Researcher: The target is a DUF2188 domain-containing protein from Streptosporangiaceae, possibly just one domain of it.

Target sequence: MSFDRHLADIAREFPQWTIWRSDAGRWWATRHHPLSDTQRDAGCAMTIDADDPAALREQLRDQEGRNDGHEGGAGESEGCTGPDSP

Starting nanobody, numbered sequentially like the target: QVQLQESGGGLVQAGGSLRLSCAASGNISGIGIMGWYRQAPGKEREFVAGILGSSTAYADSVKGRFTISRDNAKNTVYLQMNSLKPEDTAVYYCAAIDLIRNDAYWGQGTQVTVSS

A model of the two together, with the target as the first chain:
């Protein structure tokens, strides 16, 4: 019950990622699109995993470049937002 | 280092079924996630279905109609597509995710066309 709610909430928040629960109870997220050369050079992850949904959310926010404004302004992004995000 | 060989696409009438296959070969020891994506003309590539161990995930638009499965002995993933609709028309791409190197491999795609 609560896992389905957490999964649905995270999937809605991060629509460019698929959210998984493994048989071992870990939380996984996989991007829908291939990493660009720029993302790969920046060390962005195609897949991430975590012990619980809160930790997965934090990693997802880091991958999306933290849209709360602390990554600087215009110009080169330090986040891992894809250049061709829909 | 990883080659994906897709098959099973084609033309089918609405309401019909198709089964897609994707065989992985090469340096596959790190491949943990396999799945299917699709791209309709003029649209972005979208997730369809994926499998990680015994865990599966589906896009909402295909839940209840498509089933993903994996034959680990053959390193092959299957997509059983039932109750096909014209909206399912797309090029379907197999994907394999290397969890050790955190990288992905993509097939060349197979066309699925659903006629009304």
């Amino acid at each position: 019950m609560s896992f389905d709610r957490h999964l649905a909430d995270i999937a809605r928040e991060f629509p460019q990622w698929t959210i998984w629960r493994s048989d071992a109870g870990r939380w996984w997220a996989t991007r829908h699109h291939p990493l660009s050369d720029t993302q790969r050079d920046a060390g962005c992850a195609m897949t991430i995993d975590a012990d619980d949904p809160a930790a997965l959310r934090e990693q997802l926010r880091d991958q999306e470049g933290r849209n709360d404004g602390h990554e600087g302004g215009a110009g080169e992004s330090e986040g891992c937002t894809g250049p061709d995000s829909p | 280092q990883v080659q994906l060989q897709e098959s099973g696409g084609g033309l089918v009438q609405a309401g019909g079924s198709l089964r897609l296959s994707c065989a992985a070969s090469g340096n596959i020891s790190g491949i943990g996630i396999m799945g299917w994506y699709r791209q309709a003309p003029g649209k972005e590539r979208e997730f369809v279905a994926g499998i990680l161990g015994s865990s599966t995930a589906y896009a909402d638009s295909v839940k209840g109609r498509f089933t993903i499965s994996r034959d680990n002995a053959k390193n092959t993933v299957y997509l059983q597509m039932n109750s096909l609709k014209p909206e399912d028309t797309a090029v379907y791409y197999c994907a394999a995710i290397d969890l050790i190197r955190n990288d992905a491999y993509w097939g060349q795609g197979t066309q699925v066309t659903v006629s009304s």

Modeller: Every structure and every effect on binding here comes from computation, and none from measurement.

Researcher: What does S54K+A57L do to the starting design?

Modeller: It is predicted to weaken binding. Both positions lie in the binder's CDR2 loop, where Ser54 hydrogen-bonds to the target's Asp23 and Ala57 rests against the target's Trp20. The candidate has no reliable pose, so its new contacts are unknown. Lysine might seem a natural partner for aspartate, but any benefit could be masked if leucine crowds the tryptophan. The starting sequence remains the working design.

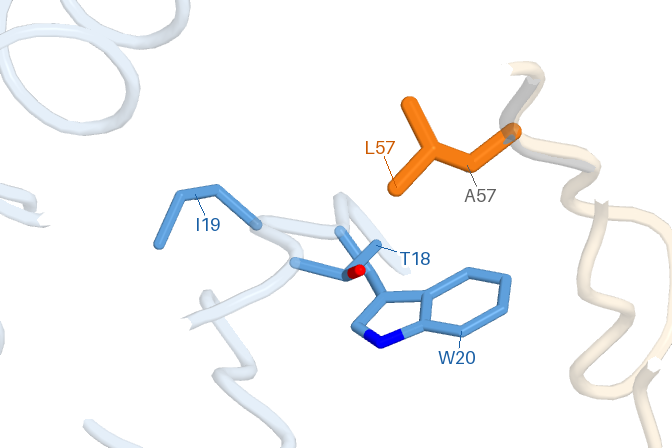
A57L near the target's Thr18, Ile19 and Trp20, with the candidate laid onto the earlier pose, the old side chain gray, the new one orange and target residues blue. Throughout, dashed lines are the polar contacts of just the one model drawn; some don't hold up in repeat predictions, and the text doesn't count them.

Researcher: And G50K, also in CDR2?

Modeller: Predicted affinity falls. The binder's Gly50 only grazes the target's Trp20, and with lysine there the complex cannot be modelled with confidence. One possible reason is that a charged group ends up beside the aromatic ring, screened from water and with nothing to pair with. The mutation is dropped.

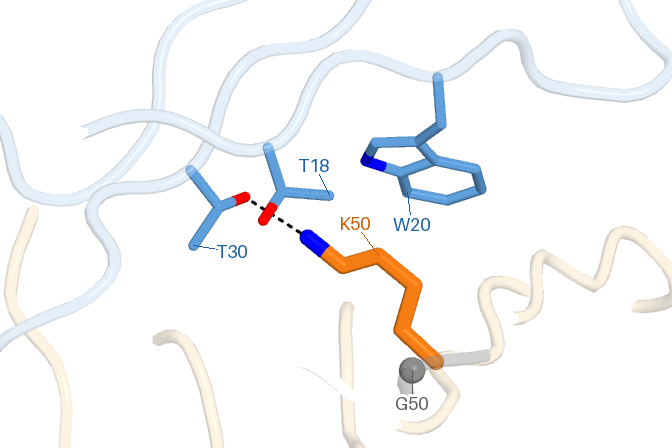
G50K with the target's Thr18, Trp20 and Thr30.

Researcher: How does A57M fare?

Modeller: It ranks worse than the working design. The small methyl group of the binder's Ala57 lies against the target's Trp20, whereas the methionine candidate gives no dependable pose. Methionine is hydrophobic too, and flexible, so I suspect the problem is lack of room. Alanine stays.

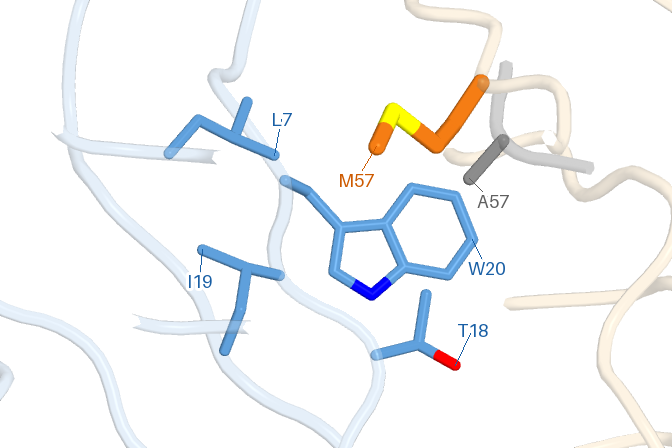
A57M with the target's Leu7, Thr18, Ile19 and Trp20.

Researcher: What about L52Q+S55L?

Modeller: That pair is predicted to impair binding severely. In the working design, CDR2's Leu52 packs against the target's Trp20 and Trp28, while the binder's Ser55 hydrogen-bonds to the backbone of the target's Arg21. The candidate puts a long polar side chain by the tryptophans and removes the serine hydroxyl. Either could matter, but its placement is too uncertain to say, and neither is kept.

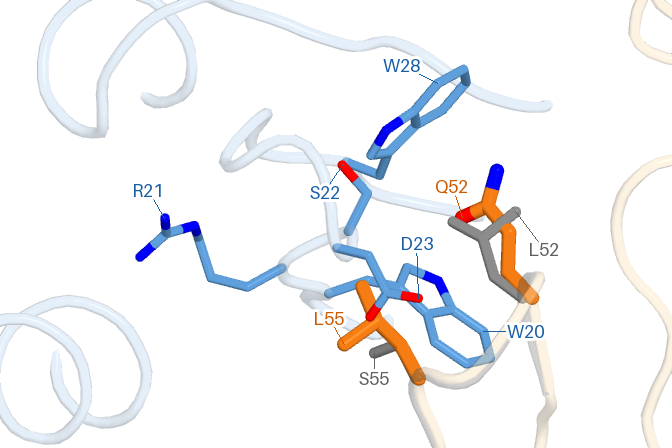
L52Q+S55L laid onto the earlier pose, with the target's Trp20, Arg21, Ser22, Asp23 and Trp28.

Researcher: Suppose the mutations are L52R+T56P.

Modeller: Predicted affinity drops sharply, and again no trustworthy pose emerges. Arginine replaces the leucine that touches the target's two tryptophans, and proline replaces CDR2's Thr56, which merely brushes the target's Trp20. Arginine can stack on aromatic rings, but may be too long for this spot. Proline restricts the backbone and could distort the loop. The blame cannot be divided, and the working design stands.

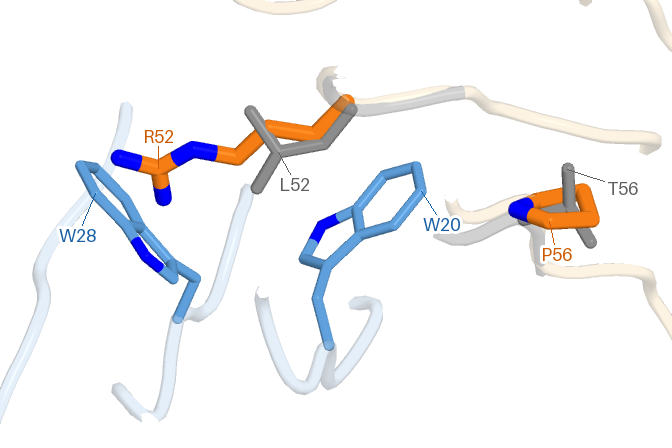
L52R+T56P laid onto the earlier pose, with the target's Trp20 and Trp28.

Researcher: Over in CDR3, what happens with D103Q+A104L?

Modeller: Predicted affinity is essentially unchanged. The binder's Asp103 forms a salt bridge with the target's Arg40, which sits in a helix, and neutral Gln103 holds no lasting contact with the target. Meanwhile the binder's Leu104 packs against the target's Met46, which alanine hardly reaches. A hydrophobic gain may be offsetting an electrostatic loss, though the pair alone cannot show that. It is not carried forward.

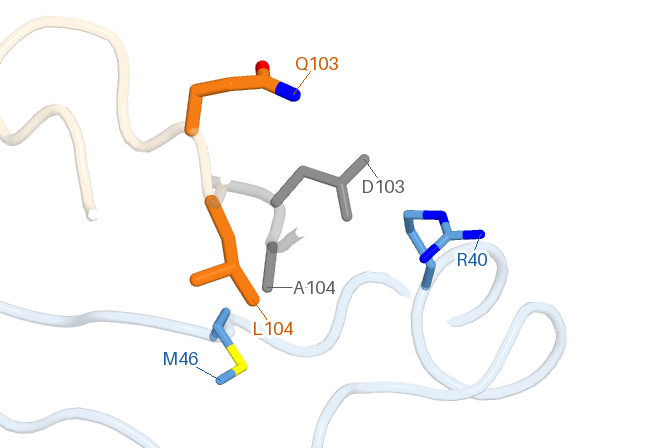
D103Q+A104L with the target's Arg40 and Met46.

Researcher: What comes of S55Y?

Modeller: It ranks about level with the working design. The binder's Ser55 gives up its hydrogen bond to the backbone of the target's Arg21, and the tyrosine lies against the target's Ser22 instead. The binder's framework residue Phe47 also picks up contact with the target's Trp20. This looks like an even exchange of a polar contact for packing, and serine is retained.

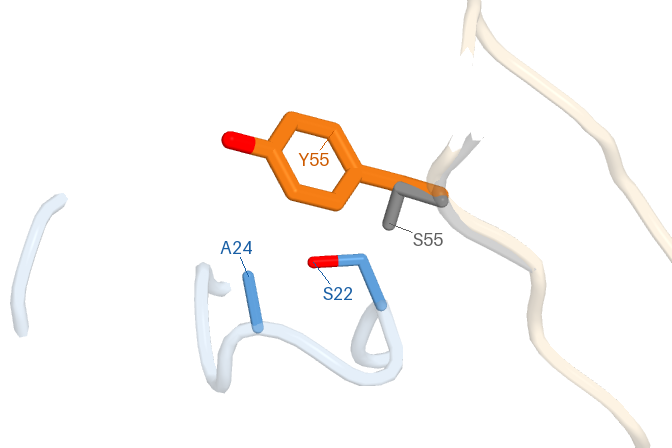
S55Y with the target's Ser22 and Ala24, the old binder laid onto the new pose.

Researcher: And I51F+N102S?

Modeller: The candidate ranks far worse and has no settled pose. The binder's Ile51, in CDR2, scarcely meets the target's Trp20. Its Asn102, in CDR3, packs against the target's Ala45 and hydrogen-bonds to the backbone of the target's Met46. The residue at 51 usually points into a nanobody's core, so phenylalanine might disturb the loop's support, while serine might alter the CDR3 contacts. These are guesses about mutations made together, and both are discarded.

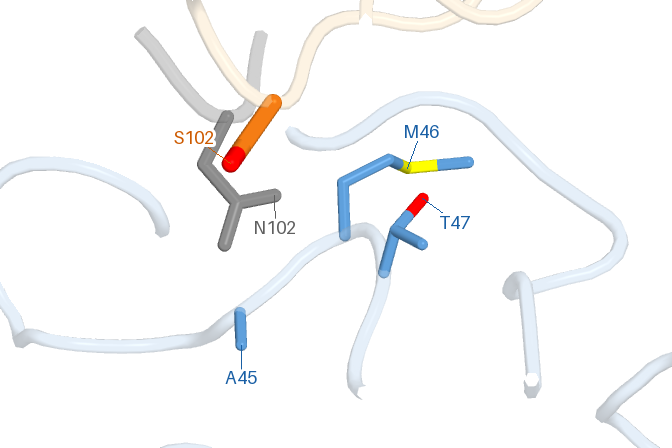
N102S with the target's Ala45, Met46 and Thr47.

Researcher: How about S55F?

Modeller: Binding is predicted to weaken. Phenylalanine cannot reproduce the hydrogen bond from the binder's Ser55 to the backbone of the target's Arg21, and the resulting pose is uncertain. Yet tyrosine loses that bond too and is tolerated. Its hydroxyl may suit these polar surroundings better than a bare ring, but the contacts do not explain the difference. Serine stays.

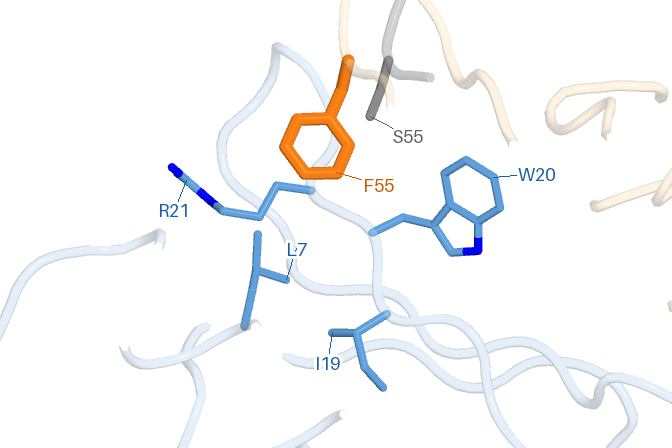
S55F with the target's Leu7, Ile19, Trp20 and Arg21.

Researcher: What is the effect of S54N+S55T?

Modeller: This one ranks worse and is set aside. The binder's two serines hydrogen-bond to the target's Asp23 and to the backbone of its Arg21. Asparagine and threonine can form hydrogen bonds as well, but the candidate cannot be placed reliably. Such bonds depend on distance and angle, so extra length or branching might spoil them, although I cannot say at which position.

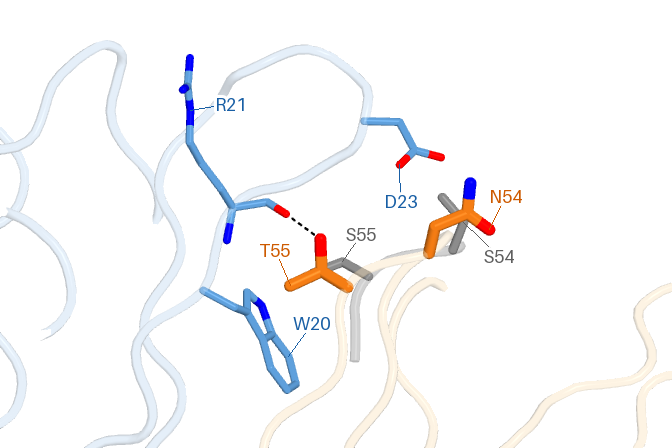
S54N+S55T with the target's Trp20, Arg21 and Asp23.

Researcher: What does G50L+S54H give?

Modeller: It is predicted to strengthen binding greatly. Where the binder's Gly50 hardly reaches the target's Trp20, Leu50 packs against both that ring and the target's Thr30. At binder position 54, the serine's hydrogen bond to the target's Asp23 gives way to one from the histidine's backbone. In CDR3, Asn102 gains a backbone-to-backbone hydrogen bond with the target's Met46.

Leucine plausibly fills a gap against the target's strands with nonpolar surface, which would also fit the poor result for lysine there. Neither mutation appears alone, however, so the credit belongs to the pair. This candidate becomes the working design.

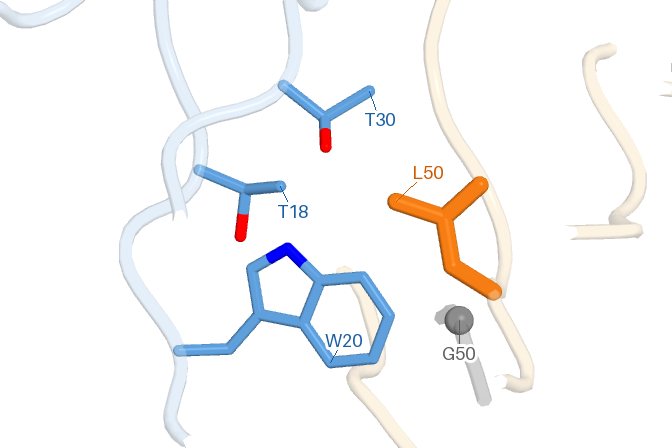
G50L with the target's Thr18, Trp20 and Thr30.

Researcher: On that background, what does D103S do?

Modeller: Predicted affinity falls steeply. In the working design, the binder's Asp103 both packs against the target's Leu35 and forms the salt bridge with the target's Arg40. Serine is shorter and uncharged, and makes only a glancing contact with that arginine. The lost charge pairing and packing probably account for the drop. The earlier glutamine is tolerated in a different background and alongside Leu104, which may compensate. Aspartate is kept.

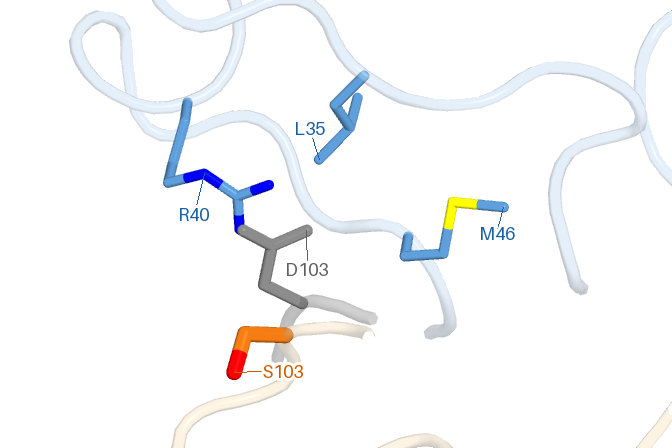
D103S with the target's Leu35, Arg40 and Met46.

Researcher: And N102G, next door?

Modeller: That mutation is predicted to improve binding. The binder's Asn102 packs against the target's Ala45 and shares a backbone-to-backbone hydrogen bond with the target's Met46. Glycine loses the packing but keeps the bond, which needs no side chain. It can also adopt backbone angles that other residues find costly, so it may let CDR3 settle more comfortably against this target loop. N102G joins the working design.

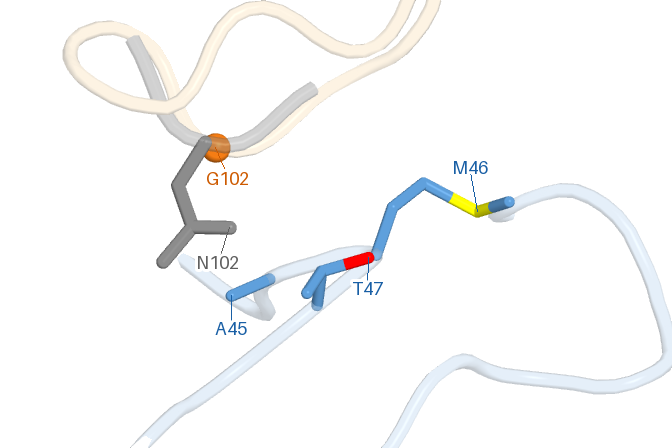
N102G with the target's Ala45, Met46 and Thr47.

Researcher: Back in CDR2, how does L52S do?

Modeller: Predicted affinity rises. The binder's Leu52 touches the target's Trp20 and Trp28, while serine touches only Trp20. Elsewhere, the backbone of the binder's Ser55 gains a hydrogen bond to the target's Asp23, and CDR3's Ile97 gains packing against the target's Met46. The binder's Asp103 stops packing against the target's Arg40 but retains the salt bridge.

With Leu50 now filling space nearby, a smaller residue at 52 may let the binder seat itself better. The earlier glutamine and arginine, both in losing pairs, are much longer, so size may matter more here than polarity. L52S is carried forward.

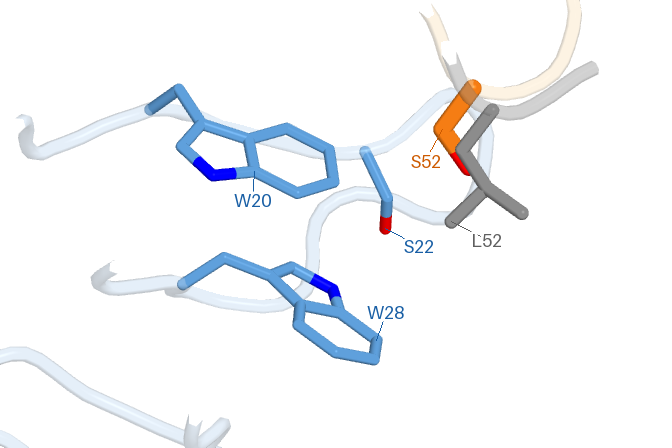
L52S with the target's Trp20, Ser22 and Trp28.

Researcher: What about S52A+I97W?

Modeller: The pair ranks worse than the working design. The binder's Ala52 contacts the target's Trp20 just as serine does. In CDR3, Ile97 packs against the target's Met46 and Thr47, whereas tryptophan keeps Thr47 and exchanges Met46 for the target's Thr30. The binder's Tyr37 gains the target's Pro34, but its Asp103 loses the target's Leu35 and its Trp106 loses the target's Met46. The bulky ring may push CDR3 out of position, though the missing serine hydroxyl could also contribute. Neither is adopted.

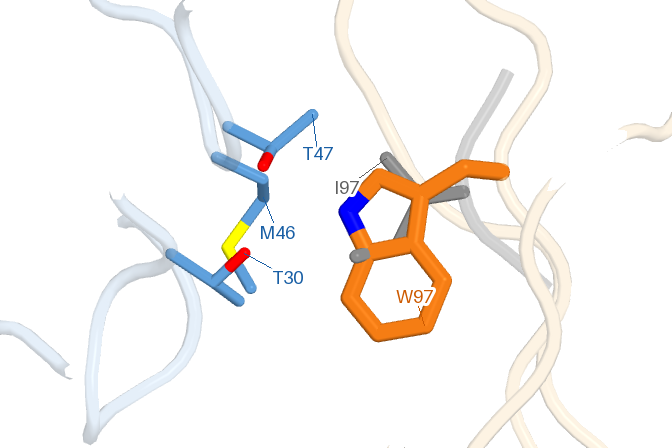
I97W with the target's Thr30, Met46 and Thr47.

Researcher: What does A57L do by itself in this working design?

Modeller: It is predicted to weaken binding drastically. The binder's Ala57 still sits against the target's Trp20, and with leucine the complex has no convincing pose. Together with the methionine result, this suggests a snug contact that accommodates a methyl group but not these larger hydrophobic side chains. Alanine remains.

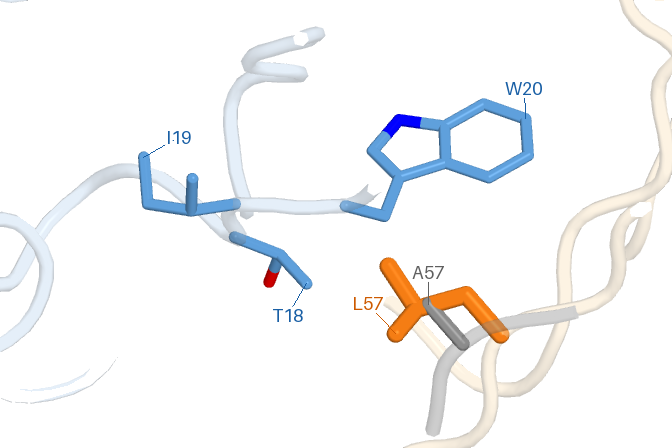
A57L with the target's Thr18, Ile19 and Trp20.

Researcher: And G102N+D103E?

Modeller: That candidate ranks much worse. The binder's Asn102 packs against the target's Ala45 and hydrogen-bonds to the backbone of the target's Cys44, but glycine's backbone bond to the target's Met46 is gone. The binder's Glu103 preserves the salt bridge to the target's Arg40 while losing contact with its Leu35. Asparagine does make the Met46 bond in an earlier design with Asp103, so the longer glutamate may help shift the loop, although it is not isolated. Keeping the charge is evidently not enough in this pair, and it is dropped.

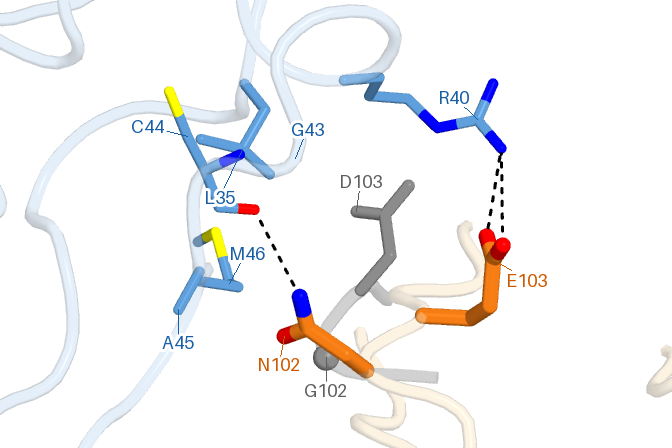
G102N+D103E with the target's Leu35, Arg40, Gly43, Cys44, Ala45 and Met46.

Researcher: What happens with D103M?

Modeller: Predicted affinity falls a long way, and the pose becomes unreliable. Methionine might in principle pack against the target's Leu35, as the binder's Asp103 does, but it has no charge to pair with the target's Arg40. As with serine, removing the acid with no accompanying mutation seems costly. The working design is unchanged.

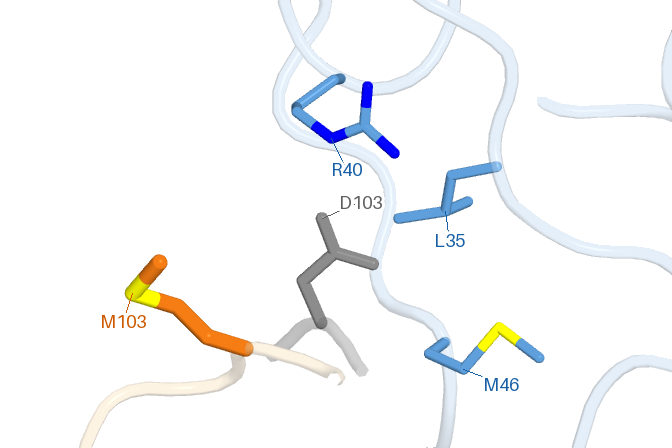
D103M laid onto the earlier pose, with the target's Leu35, Arg40 and Met46.

Researcher: Which design is best overall?

Modeller: The one carrying G50L+L52S+S54H+N102G. It ranks far better than the start, and its interface is predicted with confidence.

Final sequence: QVQLQESGGGLVQAGGSLRLSCAASGNISGIGIMGWYRQAPGKEREFVALISGHSTAYADSVKGRFTISRDNAKNTVYLQMNSLKPEDTAVYYCAAIDLIRGDAYWGQGTQVTVSS

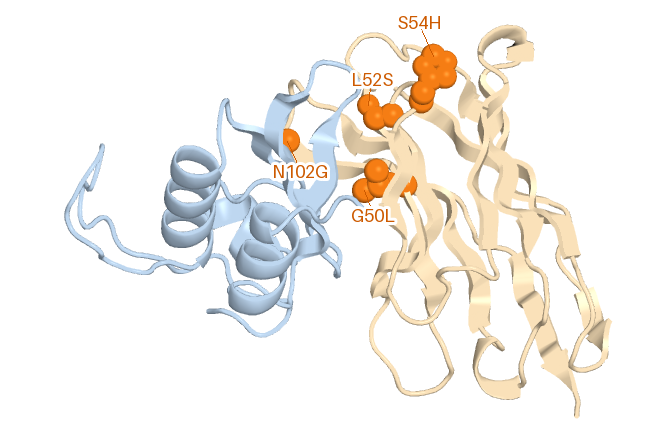
The whole final complex, with the target pale blue, the binder pale orange and the side chains that differ from the start as orange spheres.

Researcher: So what does this target want from a binder?

Modeller: The predictions favor close, uncrowded packing around the target's Trp20, supplied by the binder's Ile33, Leu50, Ser52, Ser55 and Ala57. That suggests a medium hydrophobic side chain at binder position 50 and small ones at 52 and 57. Beside this patch, the binder's His54 and Ser55 offer hydrogen bonds to the target's Asp23, with the support for His54 and Leu50 coming only as a pair.

In CDR3, the favored residues are Ile97 against the target's Met46 and Thr47, Gly102 for backbone pairing with its Met46, and Asp103, a short acid that reaches both its Arg40 and Leu35. The binder's Leu99 covers the target's Trp28, and framework residues Tyr37, Glu44, Arg45, Phe47 and Trp106 hold the target's stretch from Arg31 to Pro34, though no candidate varies these.

On the binder, the predictions argue against lysine at 50, larger side chains at 57, phenylalanine at 55 and removing the charge at 103 without compensation. Long side chains at 52, tryptophan at 97 and glutamate at 103 also look unfavorable, with the caution that each appears only alongside another mutation.